Designing a minibinder against a Microcystis DUF4926 domain-containing protein

The target is a DUF4926 domain-containing protein from Microcystis, possibly a single domain of it: MQTVQLFQQVKLCGDVPDTIFKKGDQGTIVEYLPPNEQQSEAGYLLEMFDNNETLDVIAVPISWITSIN

The starting minibinder is: SNAKYYAIIIALNKAIREFEEEGEEKVEMPKDTIIRLMKQLAKYWEEEGEKDKAKDLKKIVKNSDESLKEILKNLYKFFEKYGLFKYAFLQ

The predicted pose of the binder on its target:
Amino acid sequence: MQTVQLFQQVKLCGDVPDTIFKKGDQGTIVEYLPPNEQQSEAGYLLEMFDNNETLDVIAVPISWITSIN
Amino acid sequence: SNAKYYAIIIALNKAIREFEEEGEEKVEMPKDTIIRLMKQLAKYWEEEGEKDKAKDLKKIVKNSDESLKEILKNLYKFFEKYGLFKYAFLQ
């Protein structure tokens, strides 16, 4: 059971294509993204950091993240 | 890209609506997260040449030591000025 909430820090389960982000990189959930015509799995908008500054904001399927603990 | 814009606008719109409809105590997004998303949105607009939006948004960010209430009030006015609420509803 994966219990994650908005604004919780999470980590990537694998590399994110077309980005610099790799398995184990951490981000913060900033929004839930419902399924749509282009993506049947729901997703999260993640805020990714570099030294306390936002490096980028990426959208990933829910299955691509897991809790840190 | 445009998907990143709309996702941030949707997230900020949700925070604004929580504030306007339910009160400051019901805003789930932390103040620091709001400020960081505003900075990122301004950066995306700068990259696309949307100078007026970027400058106006940076001004709100520059005054970021204001209370969450004042930040959200100013962000509401910014969304009104640039017609951003309609984008959140069109997603």
């Amino acid at each position: 059971m994966q219990t994650v909430q908005l604004f919780q820090q999470v980590k990537l389960c694998g590399d994110v294509p077309d980005t610099i982000f790799k398995k184990g990189d951490q981000g913060t959930i900033v929004e839930y993204l419902p399924p749509n015509e282009q993506q049947s799995e729901a997703g999260y908008l993640l805020e990714m950091f570099d030294n306390n500054e936002t490096l980028d904001v990426i959208a990933v399927p829910i299955s691509w993240i897991t809790s840190i603990n | 890209s445009n998907a990143k814009y709309y996702a941030i606008i949707i997230a900020l719109n949700k925070a604004i609506r929580e504030f306007e409809e339910e009160g400051e105590e019901k805003v789930e997004m932390p103040k620091d997260t709001i400020i960081r998303l505003m900075k990122q949105l301004a950066k995306y607009w700068e990259e696309e040449g949307e100078k007026d939006k970027a400058k106006d948004l940076k001004k709100i960010v520059k005054n970021s030591d204001e209370s969450l209430k004042e930040i959200l009030k100013n962000l509401y006015k910014f969304f009104e000025k640039y017609g951003l609420f309609k984008y959140a509803f069109l997603q």

Nothing here is measured at the bench; all structures and effects on binding are computational predictions.

The first trial is A11→Q + L37→Q, in the binder's first and second helices. The starting design cannot be placed reliably on the target, so neither old residue has known contacts. All told, the variant is predicted to bind more weakly. Its placement is just as uncertain, leaving no contacts to explain the decline. The starting design remains the parent sequence, on which the next trial is built.

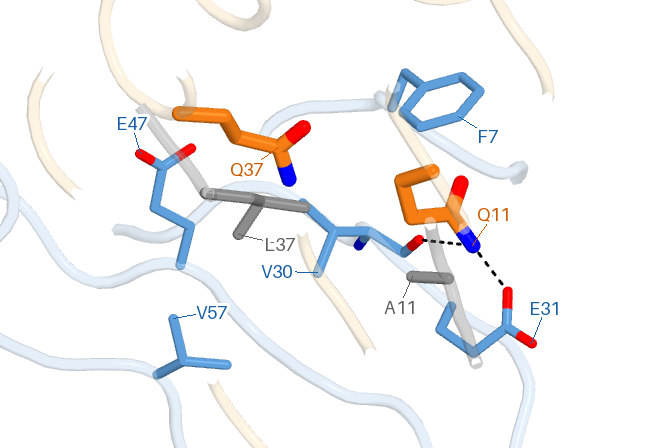
A11→Q + L37→Q near target F7, V30, E31, E47 and V57, with old side chains in gray, new ones in orange and target residues in blue. Dashes in these pictures mark polar contacts in a single prediction; the discussion ignores those that don't recur across predictions.

Next, R36→F exchanges a positive side chain in the second helix, its partners likewise unknown, for an aromatic ring. In this variant, predicted recognition of the target is poorer than in the parent sequence. The model still finds no convincing way to dock the binder, so the cause is unclear, and R36 stays.

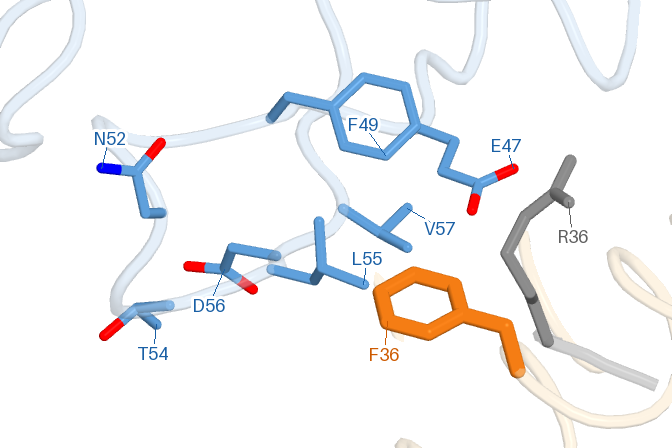
R36→F with target E47, F49, N52 and T54 through V57.

Q40→K + E48→D alters two more residues of the second helix, again with no trustworthy contacts to start from. The short version: likely better binding. The binder now takes up a defined position, in which K40 lies against target T54 and L55 and hydrogen-bonds to the L55 backbone, while D48 has no consistent partner. Lysine's long stem and terminal amine plausibly suit this exposed strand, although neither mutation is tested alone. The double mutant becomes the parent sequence.

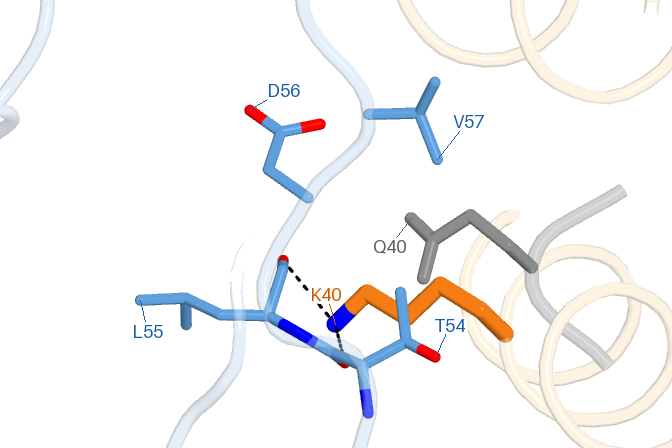
Q40→K beside target T54, L55, D56 and V57.

K14→L changes a first-helix lysine that rests against target E31 and forms a salt bridge with it. The binder with K14→L is a weaker predicted hit than the parent sequence. Leucine still touches E31 but has no charge to offer the carboxylate, which probably accounts for the loss. K14 is kept.

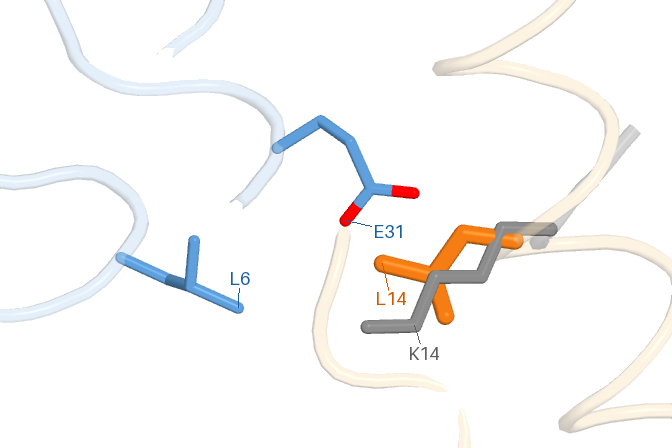
K14→L with target L6 and E31.

K14→N + L37→N puts a small amide in place of both that lysine and a leucine that leans on target E47. In the model, the pair seems to diminish affinity sharply. The binder no longer has a dependable position on the target. Losing the salt bridge, the leucine contact or both could be responsible, and the parent sequence stands.

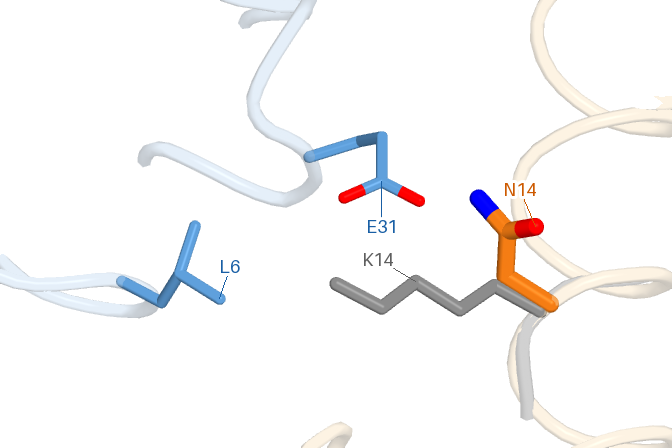
K14→N, superimposed on the parent sequence's pose, near target L6 and E31.

In A7→E + L37→A, the first mutation replaces an alanine that sits against target L45 and V57, and the second trims the leucine at target E47. All told, this variant is expected to bind much more weakly. Docking is again unresolved. A carboxylate could be costly beside two hydrophobic side chains, and alanine supplies less surface than leucine, but the two effects cannot be separated. Both mutations are dropped.

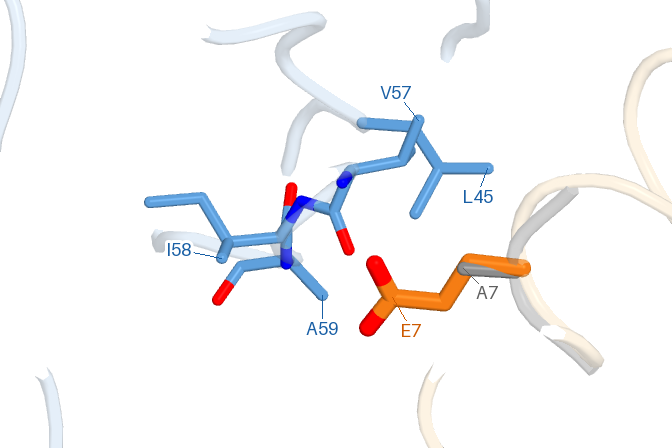
A7→E, superimposed on the parent sequence's pose, near target L45, V57, I58 and A59.

K14→M returns to the lysine paired with target E31, substituting an unbranched, neutral side chain of similar length. Computed recognition of the target is poorer than in the parent sequence. Like leucine, methionine keeps the contact and forfeits the salt bridge, suggesting that lysine's shape alone is not enough here. The lysine stays.

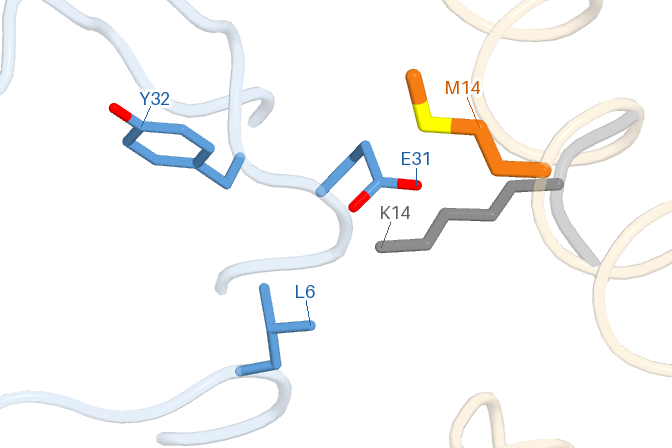
K14→M with target L6, E31 and Y32.

P30→Q falls in the loop between the binder's first two helices, where the proline lies against target F7. The short version: likely far worse binding. The variant cannot be positioned with any certainty. Proline rings stack well on aromatic rings and also stiffen the backbone, so a flexible, polar glutamine may give up both benefits. P30 is retained.

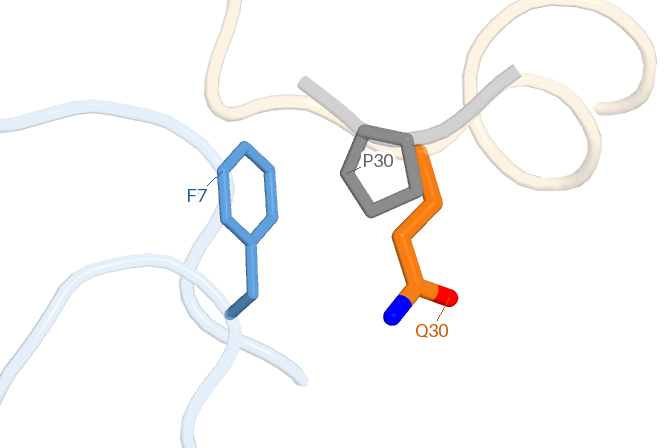
P30→Q beside target F7.

I8→M + L90→N changes two hydrophobic residues: I8 in the first helix meets target V57, and L90 in the tail meets target L33. The resulting binder is a weaker hit than the parent sequence, by prediction. M8 still reaches V57, but N90 has no lasting contact. Elsewhere, binder A11 and R36 gain packing with target E31 and E47, while binder K14, L37 and K40 lose theirs with E31, E47 and L55, respectively. The lost tail contact or this broader shift may explain the result, and neither mutation is carried forward.

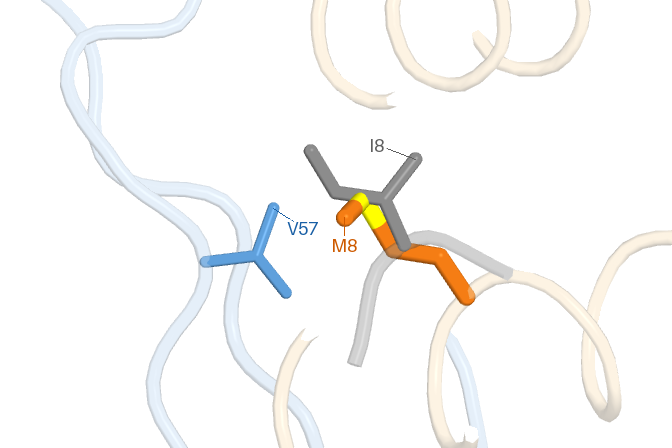
I8→M next to target V57.

F89→Y adds a hydroxyl to a ring in the binder's fifth helix that has no persistent contact with the target. This seems to leave predicted affinity intact. Tyrosine finds no regular partner either, which probably explains why the swap matters so little. The parent sequence keeps F89.

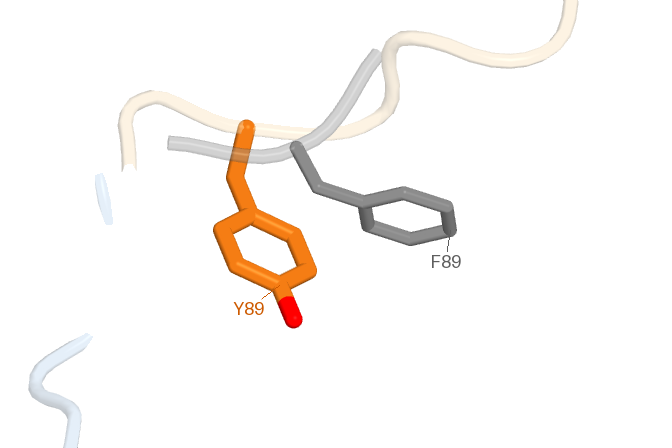
F89→Y, with no target residue near enough to be drawn.

K14→N + Q91→Y replaces the lysine bridging to target E31 and the binder's last residue, which has no stable hold on the target. All told, the variant is predicted to bind about as well as the parent sequence. N14 touches E31 and hydrogen-bonds to it, while Y91 settles against target L33 and Q39. These new contacts may together offset the missing salt bridge, though their shares are unknown. Neither mutation is adopted. Since N14 is tolerated here, suspicion for the earlier K14→N + L37→N result shifts toward position 37.

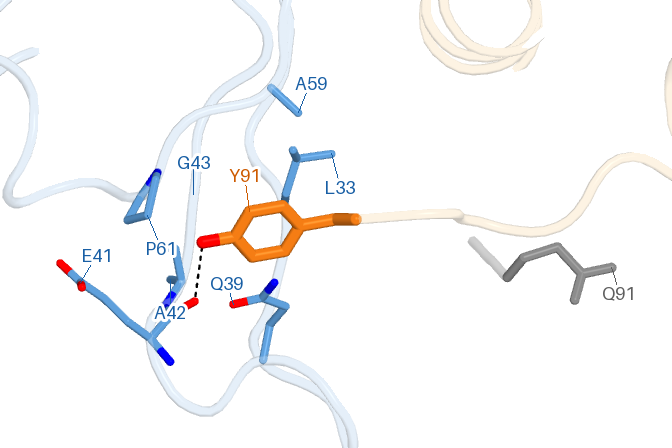
Q91→Y, with the old binder overlaid on the new pose, near target L33, Q39, E41, A42, G43, A59 and P61.

A7→F greatly enlarges the alanine facing target L45 and V57. In this variant, modelled recognition of the target is improved over the parent sequence. The ring keeps both contacts and extends to target I58 and A59, apparently covering surface that a methyl group leaves unused. A7→F joins the parent sequence.

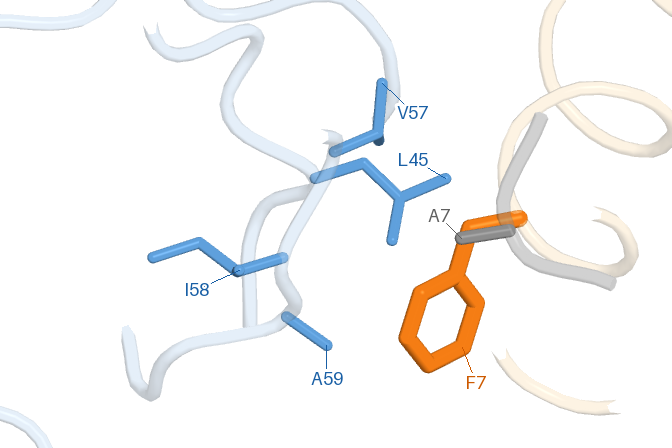
A7→F against target L45, V57, I58 and A59.

L37→K puts a positive charge in place of the leucine resting on target E47. The short version: likely much worse binding. One might expect a salt bridge, yet the binder loses its defined placement altogether. With asparagine and alanine also appearing in variants that fare very poorly, this position seems to need leucine's nonpolar bulk, even beside an acid. L37 stays.

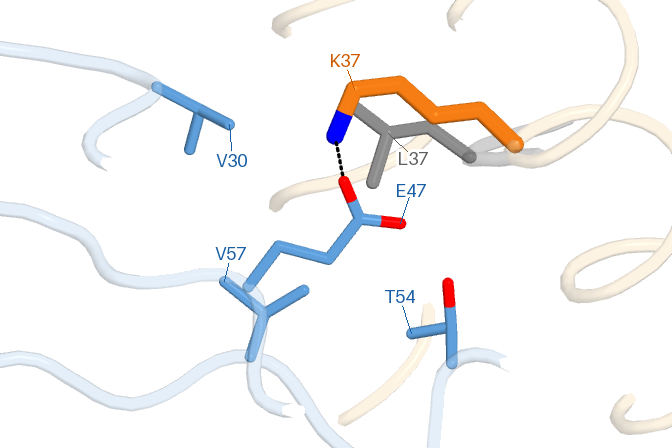
L37→K among target V30, E47, T54 and V57.

F7→N replaces the binder's newly acquired phenylalanine, which spans target L45, V57, I58 and A59. The binder with F7→N is a stronger predicted hit than the parent sequence. Asparagine gives up I58 and A59, but still touches L45 and V57 and adds a hydrogen bond to the V57 backbone. Satisfying an exposed backbone group on this strand appears to be worth more than the ring's extra coverage. N7 is carried forward.

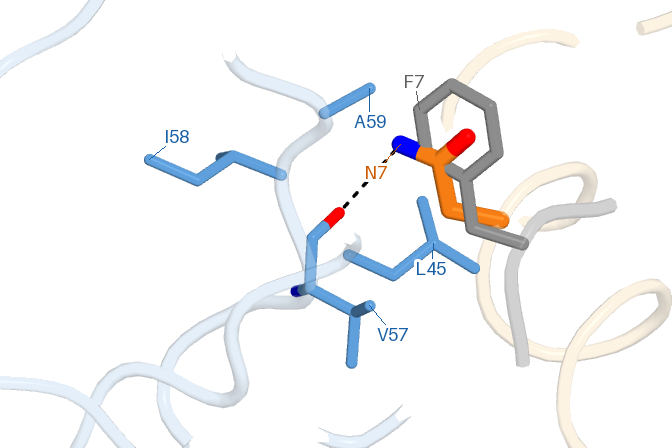
Binder F7→N with target L45, V57, I58 and A59.

K14→R swaps the amine paired with target E31 for a guanidinium group. The mutation seems to enhance affinity in the model. Arginine preserves the packing and salt bridge at E31 and also reaches target L6, while binder A11 comes into contact with target V30. Keeping the charge on a longer, broader side chain probably gives a snugger fit. R14 enters the parent sequence.

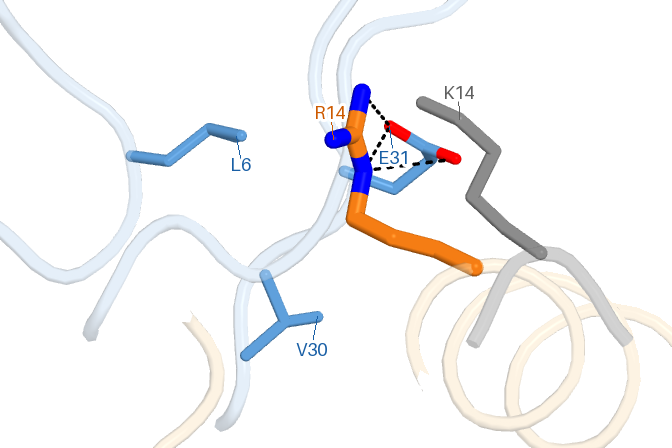
K14→R with target L6, V30 and E31.

M29→R + T33→V changes a loop methionine lying against target F7 and a second-helix threonine that only grazes target V30 and E47. All told, the variant is predicted to bind far more weakly. R29 still meets F7 and adds a hydrogen bond to the target's V30 backbone and a salt bridge to E31, while V33 remains marginal. Binder K40 gains a hydrogen bond to the target's T54 backbone, but binder A11, R14 and E28 lose contact with target V30, L6 and F7, respectively. R29 may crowd R14 around the same glutamate, yet the contacts do not clearly explain so large a drop, and T33→V cannot be ruled out. Neither mutation is kept.

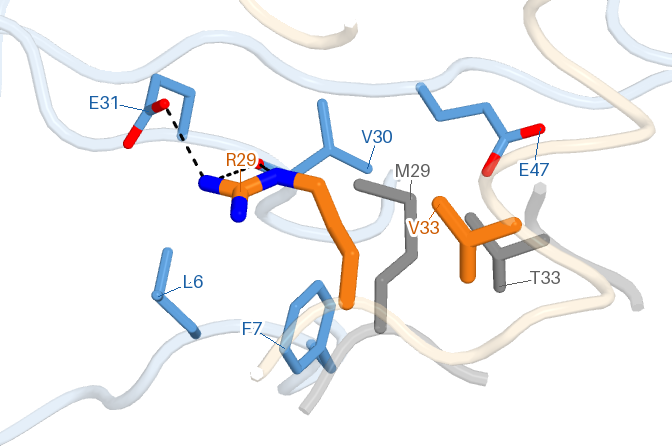
M29→R + T33→V near target L6, F7, V30, E31 and E47.

The best design overall carries A7→N + K14→R + Q40→K + E48→D. It has a confidently modelled interface and is predicted to bind far better than the starting design. Its sequence is: SNAKYYNIIIALNRAIREFEEEGEEKVEMPKDTIIRLMKKLAKYWEEDGEKDKAKDLKKIVKNSDESLKEILKNLYKFFEKYGLFKYAFLQ

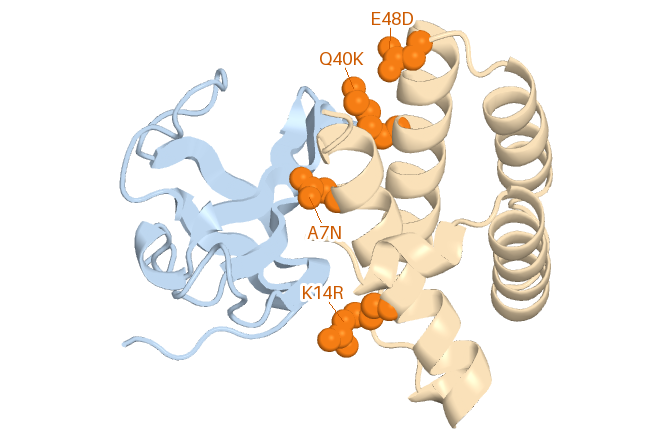
The final complex, with the target in pale blue, the binder in pale orange and the side chains that differ from the start as orange spheres.

The predictions favor a binder that combines nonpolar packing with hydrogen bonds to the target's strand backbone. In the first helix, position 7 does best with a neutral amide that bonds to the backbone of target V57, with an aromatic ring second among those tried. Binder I8, I10 and A11 supply nonpolar contact with target V57, L45 and V30. Position 14 favors a positive charge for target E31, preferably arginine, which also reaches target L6.

In the loop, binder E28, M29 and P30 gather around target F7, with the proline appearing especially important. In the second helix, the favored design has leucine at 37 against target E47 and lysine at 40 against target T54 and the L55 backbone. Binder R36 forms a salt bridge to target E47 and touches F49, and binder Y44 hydrogen-bonds to the target's L55 backbone and D56, although these contacts are not directly tested.

The predictions argue against replacing P30 or L37 and against a hydrophobic residue at 14. An acid at 7 and an arginine at 29 are also suspect, though each is tried only alongside another mutation. On this target, a nearby opposite charge or an added contact is not enough to justify a mutation; the favored changes leave the rest of the interface in place.